Designing a nanobody against a helix and strand face of acylphosphatase

The chemical problem at this site was one of mixed character. The target, acylphosphatase, is a small enzyme that hydrolyses acylphosphates, and the face studied here joins one side of a helix to neighbouring strands and a loop. Its middle is greasy, while its rim carries charged side chains, a glutamine and exposed backbone groups. A binder had to cover the first without leaving the second unsatisfied. All the structures and rankings described here were computed, and nothing was tested at the bench. Residues were numbered sequentially along each chain.

Target, acylphosphatase: MFDFLSKKDRTPPALPQGTERRRYIITGQVQGVGFRYRARYAAQTLDLTGWVQNEDDGSVTLEVQGDPDKFISLFAMIQKSDYIQITGIRSKNIPPDPWERGFSVKGY

Starting nanobody, the first template: QVQLQESGGGLVQAGGSLRLSCAASGNTSSITYMGWYRQAPGKEREFVAAIFLNNLTLYADSVKGRFTISRDNAKNTVYLQMNSLKPEDTAVYYCASSGKPYWGQGTQVTVSS

This is the structural model for those sequences.
Amino acid sequence: MFDFLSKKDRTPPALPQGTERRRYIITGQVQGVGFRYRARYAAQTLDLTGWVQNEDDGSVTLEVQGDPDKFISLFAMIQKSDYIQITGIRSKNIPPDPWERGFSVKGY
Amino acid sequence: QVQLQESGGGLVQAGGSLRLSCAASGNTSSITYMGWYRQAPGKEREFVAAIFLNNLTLYADSVKGRFTISRDNAKNTVYLQMNSLKPEDTAVYYCASSGKPYWGQGTQVTVSS
């Protein structure tokens, strides 16, 4: 499928220096409690891109990209809810995506 | 306004241990987390560890299992216990808190082989 906007070699916009991307697997009482919408709000407020998805095993996968100093603030904003109970977080750095523009809530 | 005071750095042999301290003072009622970052010469600053009011902790993969962050519940003070230190842990370690993050002068940790 042709990229409609790419008729020649395209380079992505340069990401700001120090941009990181991280995948989090989050466990606890994290589904059906507004986690994904709070994550989107927090990411938009902090100028982070990525996505969030409920998993069939009850966990949430969260990928975020941007200034890594803001990733802790993201979790602080999410945890302000009395209904969200995070009991564990696993993380891994992954390659950044220079074409990503926003933060999406994924899944059904 | 919050002031952060770091202490506990020094020179240590590989395999050794150090304990860093960060005390917060001033308007500390707004603090929701405290944590540590580090910066080695010629490298970008990187996250090390953080602790939240509900005692949830986050660690960088490179330090997991070797470093432990803890907090003194009464004193707005966090500690970073650094065990099994390696030369690649050599850096200036900076404390940060929620709200208006502050980067002081930091505390130097040097791990010799």

In the starting model, the binder's Tyr33, in CDR1, lay against the target's Ile72 and Ala76. From CDR2, Phe52 covered Ile72, Phe75 and Ala76, Leu56 met Ile86 and Ile89, and Leu58 met Phe75 and Ile89. Asn54 hydrogen-bonded to the target's Gln79. In the framework, Arg45 formed a salt bridge with the target's Asp69, and Phe47 rested on Ile72.

The first mutant carried Y33H in CDR1 and L58T in CDR2. It was a poorer predicted binder, and the template stayed as it was. Tyr33 had covered Ile72 and Ala76, and Leu58 had covered Phe75 and Ile89. The model gave no dependable placement for the new side chains. Both replacements were more polar than the originals, which probably suited these greasy neighbours less well, but the two effects could not be separated.

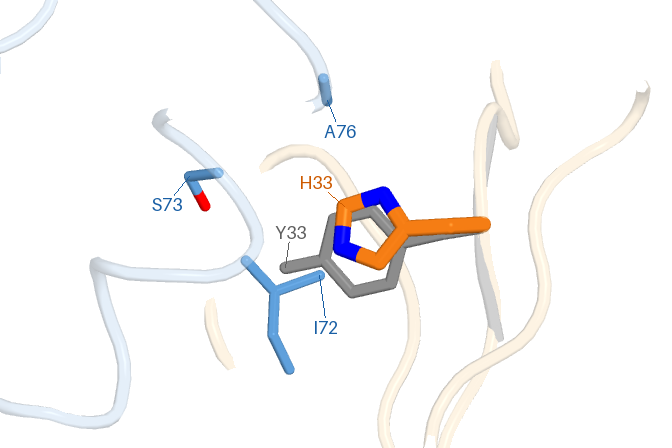
Close-up of Y33H laid onto the earlier design's pose, with the old side chain in gray, the new one in orange and the target's Ile72, Ser73 and Ala76 in blue. Dashes in these pictures mark polar contacts in a single prediction; the text counts only contacts that most of the models share.

The next mutant combined two CDR2 mutations, F52L and N54K. It was predicted to bind better, and both mutations entered the template. Leu52 kept all three of Phe52's contacts, with Ile72, Phe75 and Ala76. Where Asn54 had bonded to Gln79, the side chain of Lys54 now hydrogen-bonded to the target's backbone at Gln79, Ser81 and Ile84. The backbone of the binder's Leu53 also gained a hydrogen bond to Gln79, and Leu56 came to rest on that residue. The longer lysine may have helped by reaching more of the rim, although F52L came with it.

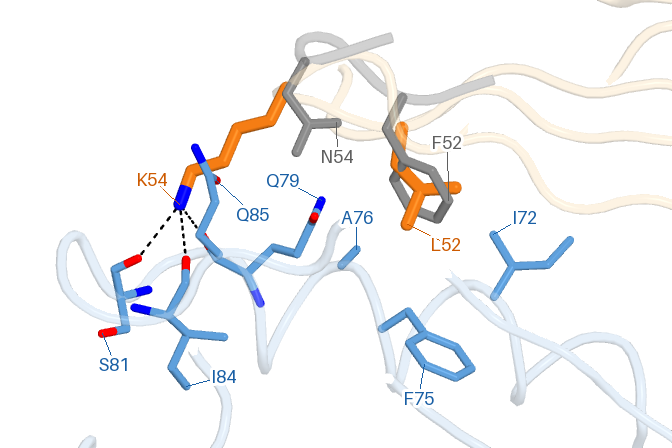
Close-up of F52L and N54K with the target's Ile72, Phe75, Ala76, Gln79, Ser81, Ile84 and Gln85.

Three mutations followed together: L53Q and L58M in CDR2, and S98E in CDR3. The mutant was predicted to bind more tightly, and all three were carried forward. Residue 53 kept its backbone hydrogen bond to Gln79 whichever side chain it bore. Leu58 had touched Ile72 and Ile89, whereas Met58 covered Tyr24, Ile72, Phe75 and Ile89. Glu98 made only a marginal approach to Ser73, and Ala50 lost its firm contact with Ile72. The long, hydrophobic methionine was a plausible contributor, but the gain belonged to the set.

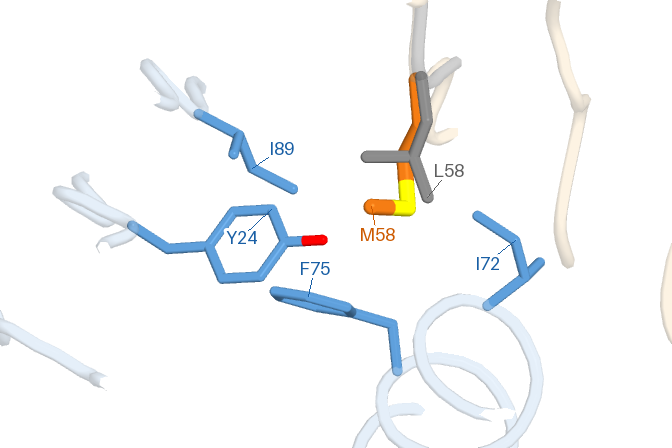
Close-up of L58M with the target's Tyr24, Ile72, Phe75 and Ile89.

A50T, L52K and Q53Y, all in CDR2, were then tried on this template. The mutant was far less likely to bind, by the model, and none of the three was kept. In the template, Ala50 just grazed Ile72, Leu52 covered Ile72, Phe75 and Ala76, and the backbone of Gln53 held Gln79. No trustworthy pose emerged to show what replaced these contacts. L52K would have set a positive charge among hydrophobic residues, a likely though unproven part of the loss.

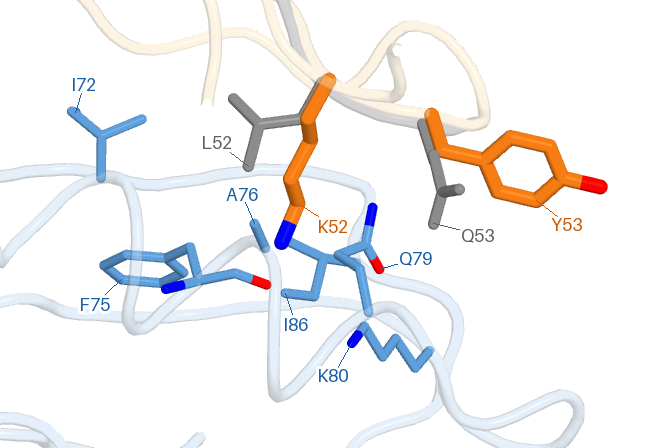
Close-up of L52K and Q53Y laid onto the earlier design's pose, with the target's Ile72, Phe75, Ala76, Gln79, Lys80 and Ile86.

Another mutant joined T32H in CDR1 to A50P and Y59F in CDR2. It was predicted to bind much more weakly, so the template did not change. Thr32 had made slight contact with Ala76 and Ala50 with Ile72, while Tyr59 had no steady partner on the target. The new contacts could not be read. Proline restricts the backbone, which may have disturbed CDR2, but the other two mutations were not ruled out.

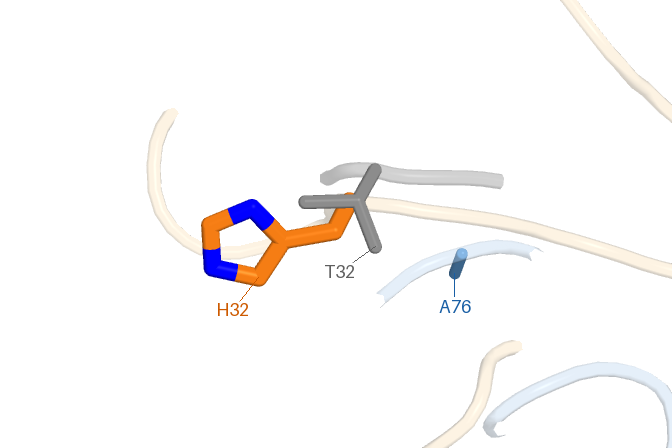
Close-up of T32H laid onto the earlier design's pose, with the target's Ala76.

Y33S in CDR1 was paired with L52Y in CDR2. The pair was predicted to weaken binding greatly, and the template was retained. By this stage Tyr33 covered Ile72, Ser73 and Ala76 and also hydrogen-bonded to Ser73, beside Leu52 on Ile72, Phe75 and Ala76. The mutant's own contacts stayed uncertain. Serine is probably too small to replace tyrosine's coverage, though L52Y may have done harm as well.

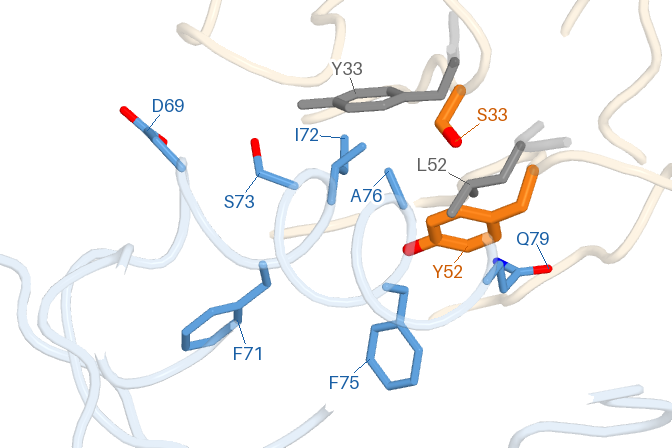
Close-up of L52Y and Y33S with the target's Asp69, Phe71, Ile72, Ser73, Phe75, Ala76 and Gln79.

T28I and T32S in CDR1 were tested with G99D in CDR3. The mutant was predicted to bind about as well as the template, which was left unaltered. Residues 28 and 99 had no steady contact with the target before or after, and residue 32 only skimmed Ala76 as either threonine or serine. With so little changed at the interface, an even result was unsurprising.

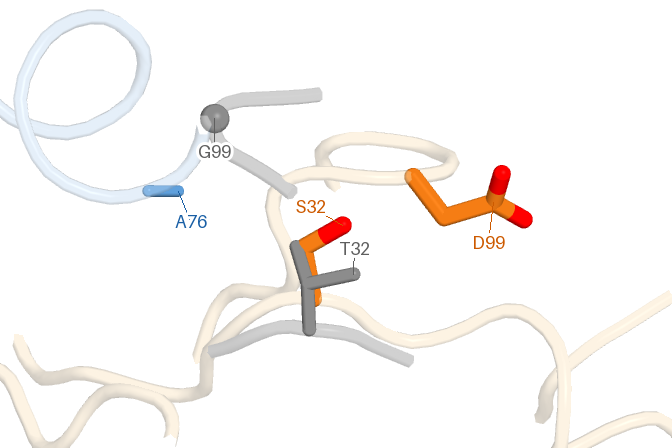
Close-up of G99D and T32S, with the old binder laid onto the new pose, and the target's Ala76.

The next mutant put Y33M in CDR1 alongside L52Y in CDR2. It was a far poorer predicted binder, and neither mutation was adopted. At stake were Tyr33's contacts with Ile72, Ser73 and Ala76, its hydrogen bond to Ser73, and Leu52's cover of Ile72, Phe75 and Ala76. What the mutant did instead was not resolved. Methionine is hydrophobic but lacks tyrosine's ring and hydroxyl, which may have mattered, with L52Y again a possible cause.

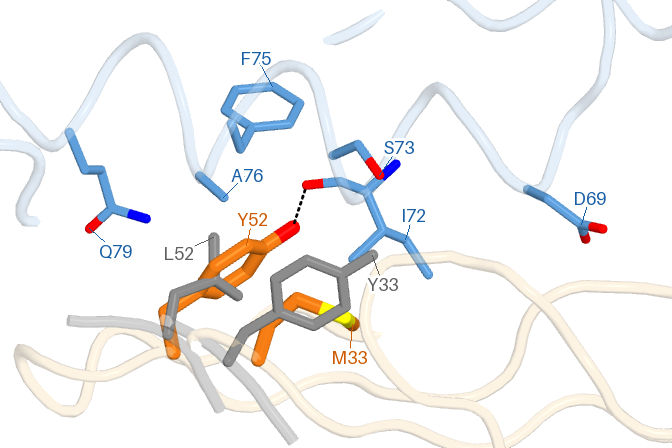
Close-up of L52Y and Y33M with the target's Asp69, Ile72, Ser73, Phe75, Ala76 and Gln79.

Two neighbouring CDR3 mutations, K100G and P101K, came next. Together they were predicted to strengthen binding, and both joined the template. Neither position had a steady contact with the target, before or after. The one new contact lay elsewhere, a salt bridge between the binder's Asp61 and the target's Arg22. That pairing of opposite charges may have contributed, but the contacts did not explain how the CDR3 changes led to it.

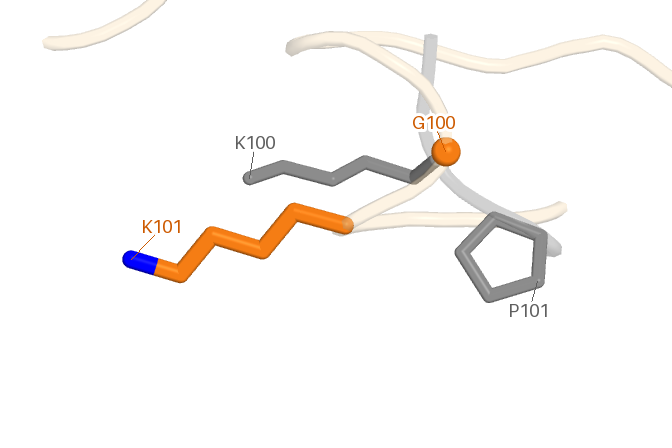
Close-up of K100G and P101K, where no target residue is close enough to be drawn.

Y33G in CDR1 was then combined with L56V in CDR2. The mutant was predicted to bind far worse, and the template stood. Tyr33's contacts with Ile72, Ser73 and Ala76 vanished, as Gly33 had no steady partner. Val56 kept Gln79 and Ile86 but lost Ile89. Leu52 let go of Ala76, and the Asp61 to Arg22 salt bridge disappeared. Ala50 regained Ile72, and the backbones of Tyr59 and Gly99 formed hydrogen bonds to Ser91 and Ser73. These gains apparently did not make up for the lost side-chain cover.

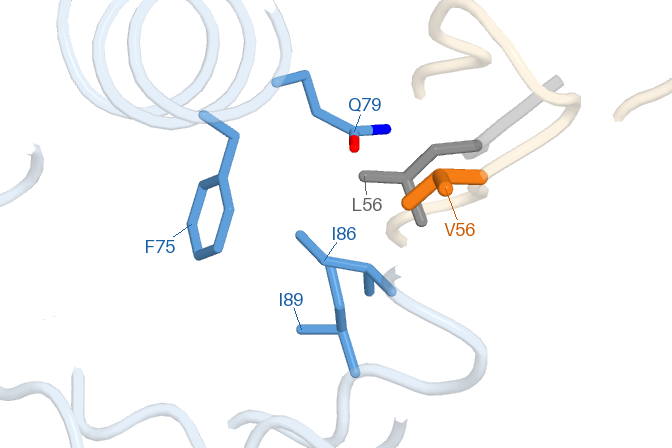
Close-up of L56V with the target's Phe75, Gln79, Ile86 and Ile89.

T32I in CDR1 and L56N in CDR2 made up the following mutant. By the model it was much less likely to bind, and the template was unchanged. Thr32 had touched Ala76 only lightly, whereas Leu56 had covered Gln79, Ile86 and Ile89. No reliable arrangement was found for the mutant. Polar asparagine was probably a poor match for the two isoleucines, though T32I was not tested apart from it.

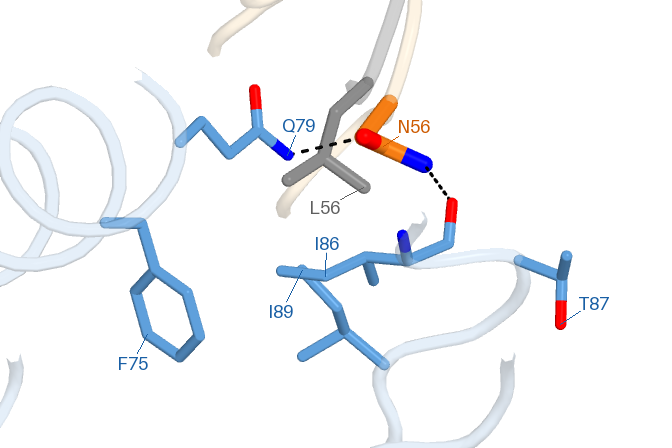
Close-up of L56N with the target's Phe75, Gln79, Ile86, Thr87 and Ile89.

Y33P in CDR1 was matched with M58I in CDR2. This mutant was predicted to bind much more weakly, and the template was kept. Pro33 still touched Ile72 and Ala76 but lost Ser73, including the hydrogen bond. Met58 had covered Tyr24, Ile72 and Phe75, while Ile58 met Phe75 and Ile89. Lys54's bond to the backbone of Ile84 and the Asp61 to Arg22 salt bridge were also lost. Ala50 regained Ile72, and Gln53's side chain bonded to the backbone of Ala76. Proline cannot supply tyrosine's hydroxyl, one likely factor among several.

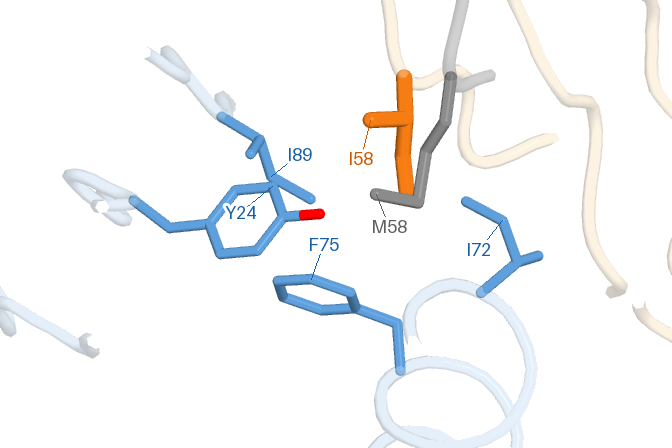
Close-up of M58I with the target's Tyr24, Ile72, Phe75 and Ile89.

Y33K in CDR1 and L56R in CDR2 introduced two positive charges. The mutant was a far poorer predicted binder, and the template remained in place. The tyrosine had served Ile72, Ser73 and Ala76, and the leucine Gln79, Ile86 and Ile89. Their replacements could not be placed with confidence. Charged side chains probably fitted poorly beside so many hydrophobic residues.

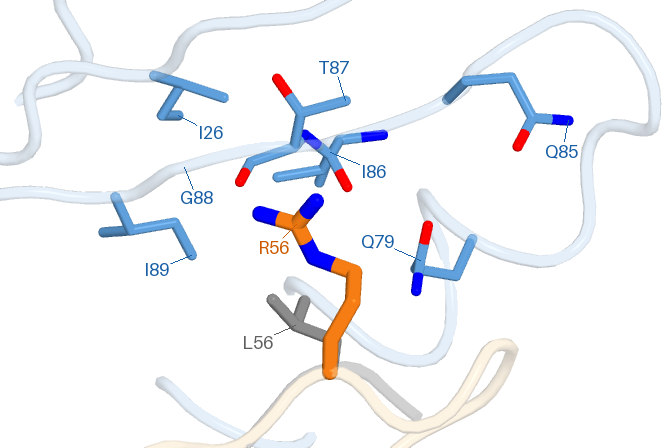
Close-up of L56R laid onto the earlier design's pose, with the target's Ile26, Gln79, Gln85, Ile86, Thr87, Gly88 and Ile89.

L52F and L56I in CDR2 were tried with G99Y in CDR3. The combination was predicted to weaken binding severely, and it was set aside. Leu52 had covered Ile72, Phe75 and Ala76, Leu56 had covered Gln79, Ile86 and Ile89, and Gly99 had come only marginally near Ser73. The mutant's contacts were unresolved. Two of the swaps kept a hydrophobic side chain, and Phe52 had made the same contacts in the starting design, so the cause stayed open.

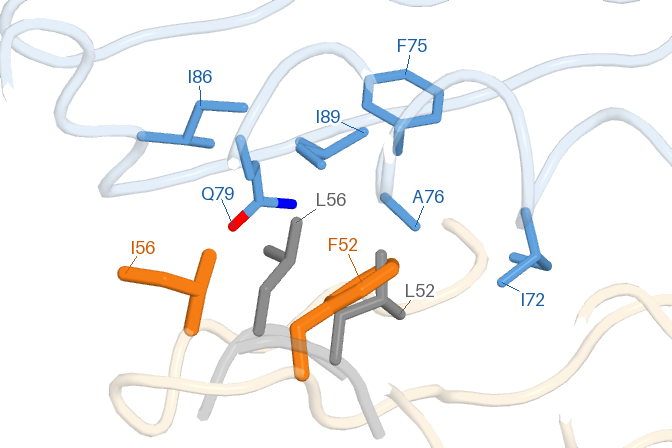
Close-up of L52F and L56I with the target's Ile72, Phe75, Ala76, Gln79, Ile86 and Ile89.

The next set held L52G and K54Y in CDR2 and G99D in CDR3. It was predicted to bind far worse, leaving the template as before. Leu52 had covered Ile72, Phe75 and Ala76, and Lys54's side chain had bonded to the backbone of Ser81 and Ile84. No firm pose showed what followed. Glycine has no side chain with which to cover a greasy patch, a probable part of the loss, while K54Y also removed a positive charge.

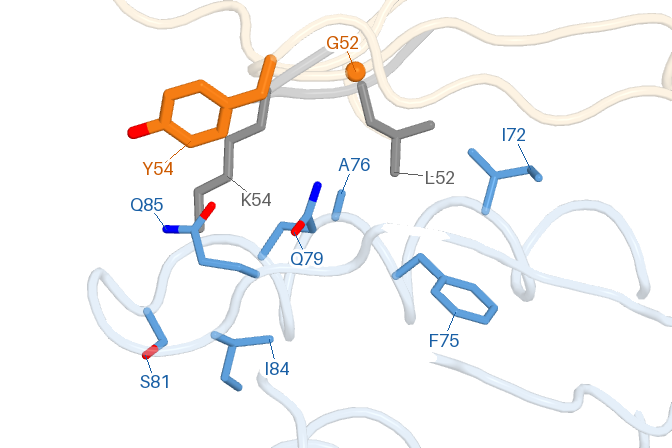
Close-up of K54Y and L52G laid onto the earlier design's pose, with the target's Ile72, Phe75, Ala76, Gln79, Ser81, Ile84 and Gln85.

A50P and Q53K in CDR2 accompanied G99L in CDR3. The mutant was much less likely to bind, by the model, and nothing was carried forward. Ala50 and Gly99 had made only slight contact, with Ile72 and Ser73, while Gln53's backbone had held Gln79. The fate of that hydrogen bond was unclear. Proline's restriction of the backbone was again a possible reason, but not an isolated one.

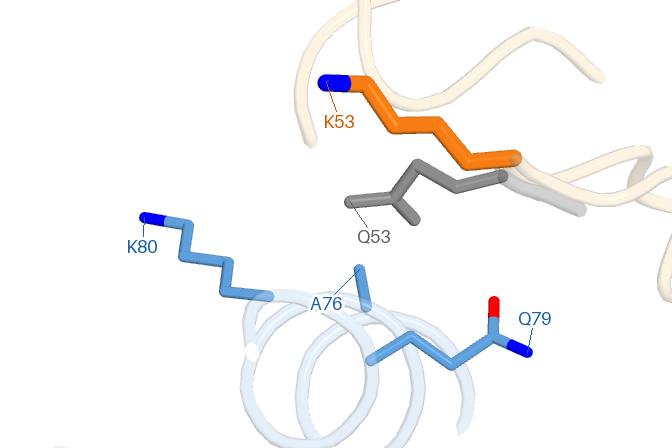
Close-up of Q53K with the target's Ala76, Gln79 and Lys80.

A50V and L56N, both in CDR2, formed another mutant. It was predicted to bind far more weakly, and the template held. Val50 gained a firm contact with Ile72. Asn56 hydrogen-bonded to Gln79 and to the backbone of Ile86 and still touched both residues, but lost Ile89. Leu52 moved onto Gln79 and gave up Ile72 and Ala76, and Gln53's backbone bond to Gln79 was lost. The new polar bonds probably did not repay the lost hydrophobic cover.

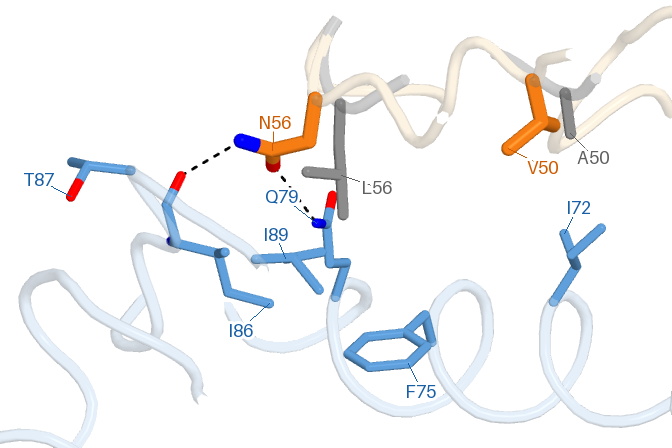
Close-up of L56N and A50V with the target's Ile72, Phe75, Gln79, Ile86, Thr87 and Ile89.

The best design overall was therefore the template set by K100G and P101K, which also carried F52L, L53Q, N54K, L58M and S98E. It was predicted to bind far better than the starting nanobody, with moderate confidence in its modelled interface.

Final nanobody: QVQLQESGGGLVQAGGSLRLSCAASGNTSSITYMGWYRQAPGKEREFVAAILQKNLTMYADSVKGRFTISRDNAKNTVYLQMNSLKPEDTAVYYCASEGGKYWGQGTQVTVSS

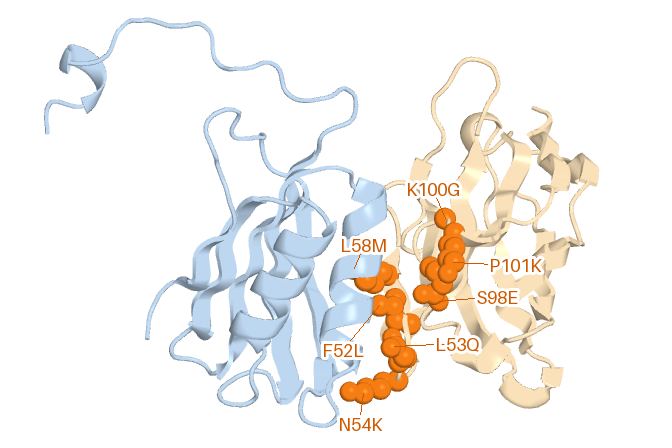
The whole final complex, with the target in pale blue, the binder in pale orange and the side chains that differ from the start as orange spheres.

For this target, the predictions favored a hydrophobic CDR2 with polar reach at its edge. Leucine at 52, for Ile72, Phe75 and Ala76, and leucine at 56, for Gln79, Ile86 and Ile89, were the best choices found. Polar, charged or smaller substitutes there all came in losing mutants, as did closely related hydrophobic ones. Methionine at 58 was favored over leucine, threonine and isoleucine, and lysine at 54 over asparagine and tyrosine, for its bonds to the target's backbone. Tyrosine at 33 combined hydrophobic cover with a hydrogen bond to Ser73, and none of its six replacements appeared in a winning mutant. Nearly all these comparisons involved companion mutations, so each preference is a likelihood rather than an isolated effect.

At 53, glutamine was kept over leucine, tyrosine and lysine, though its contact with Gln79 ran through the backbone. Alanine at 50 was best left alone, since threonine, valine and proline all came in losing sets. Glutamate at 98, glycine at 100 and lysine at 101 arrived in winning sets without firm contacts of their own, so their roles remain unclear. The salt bridges from Arg45 to the target's Asp69 and from Asp61 to Arg22, and Phe47's contact with Ile72, were never tested by mutation, but they are sensible features to preserve. Above all, the predictions advise against placing charge or losing side-chain bulk where the binder covers the greasy centre of the site.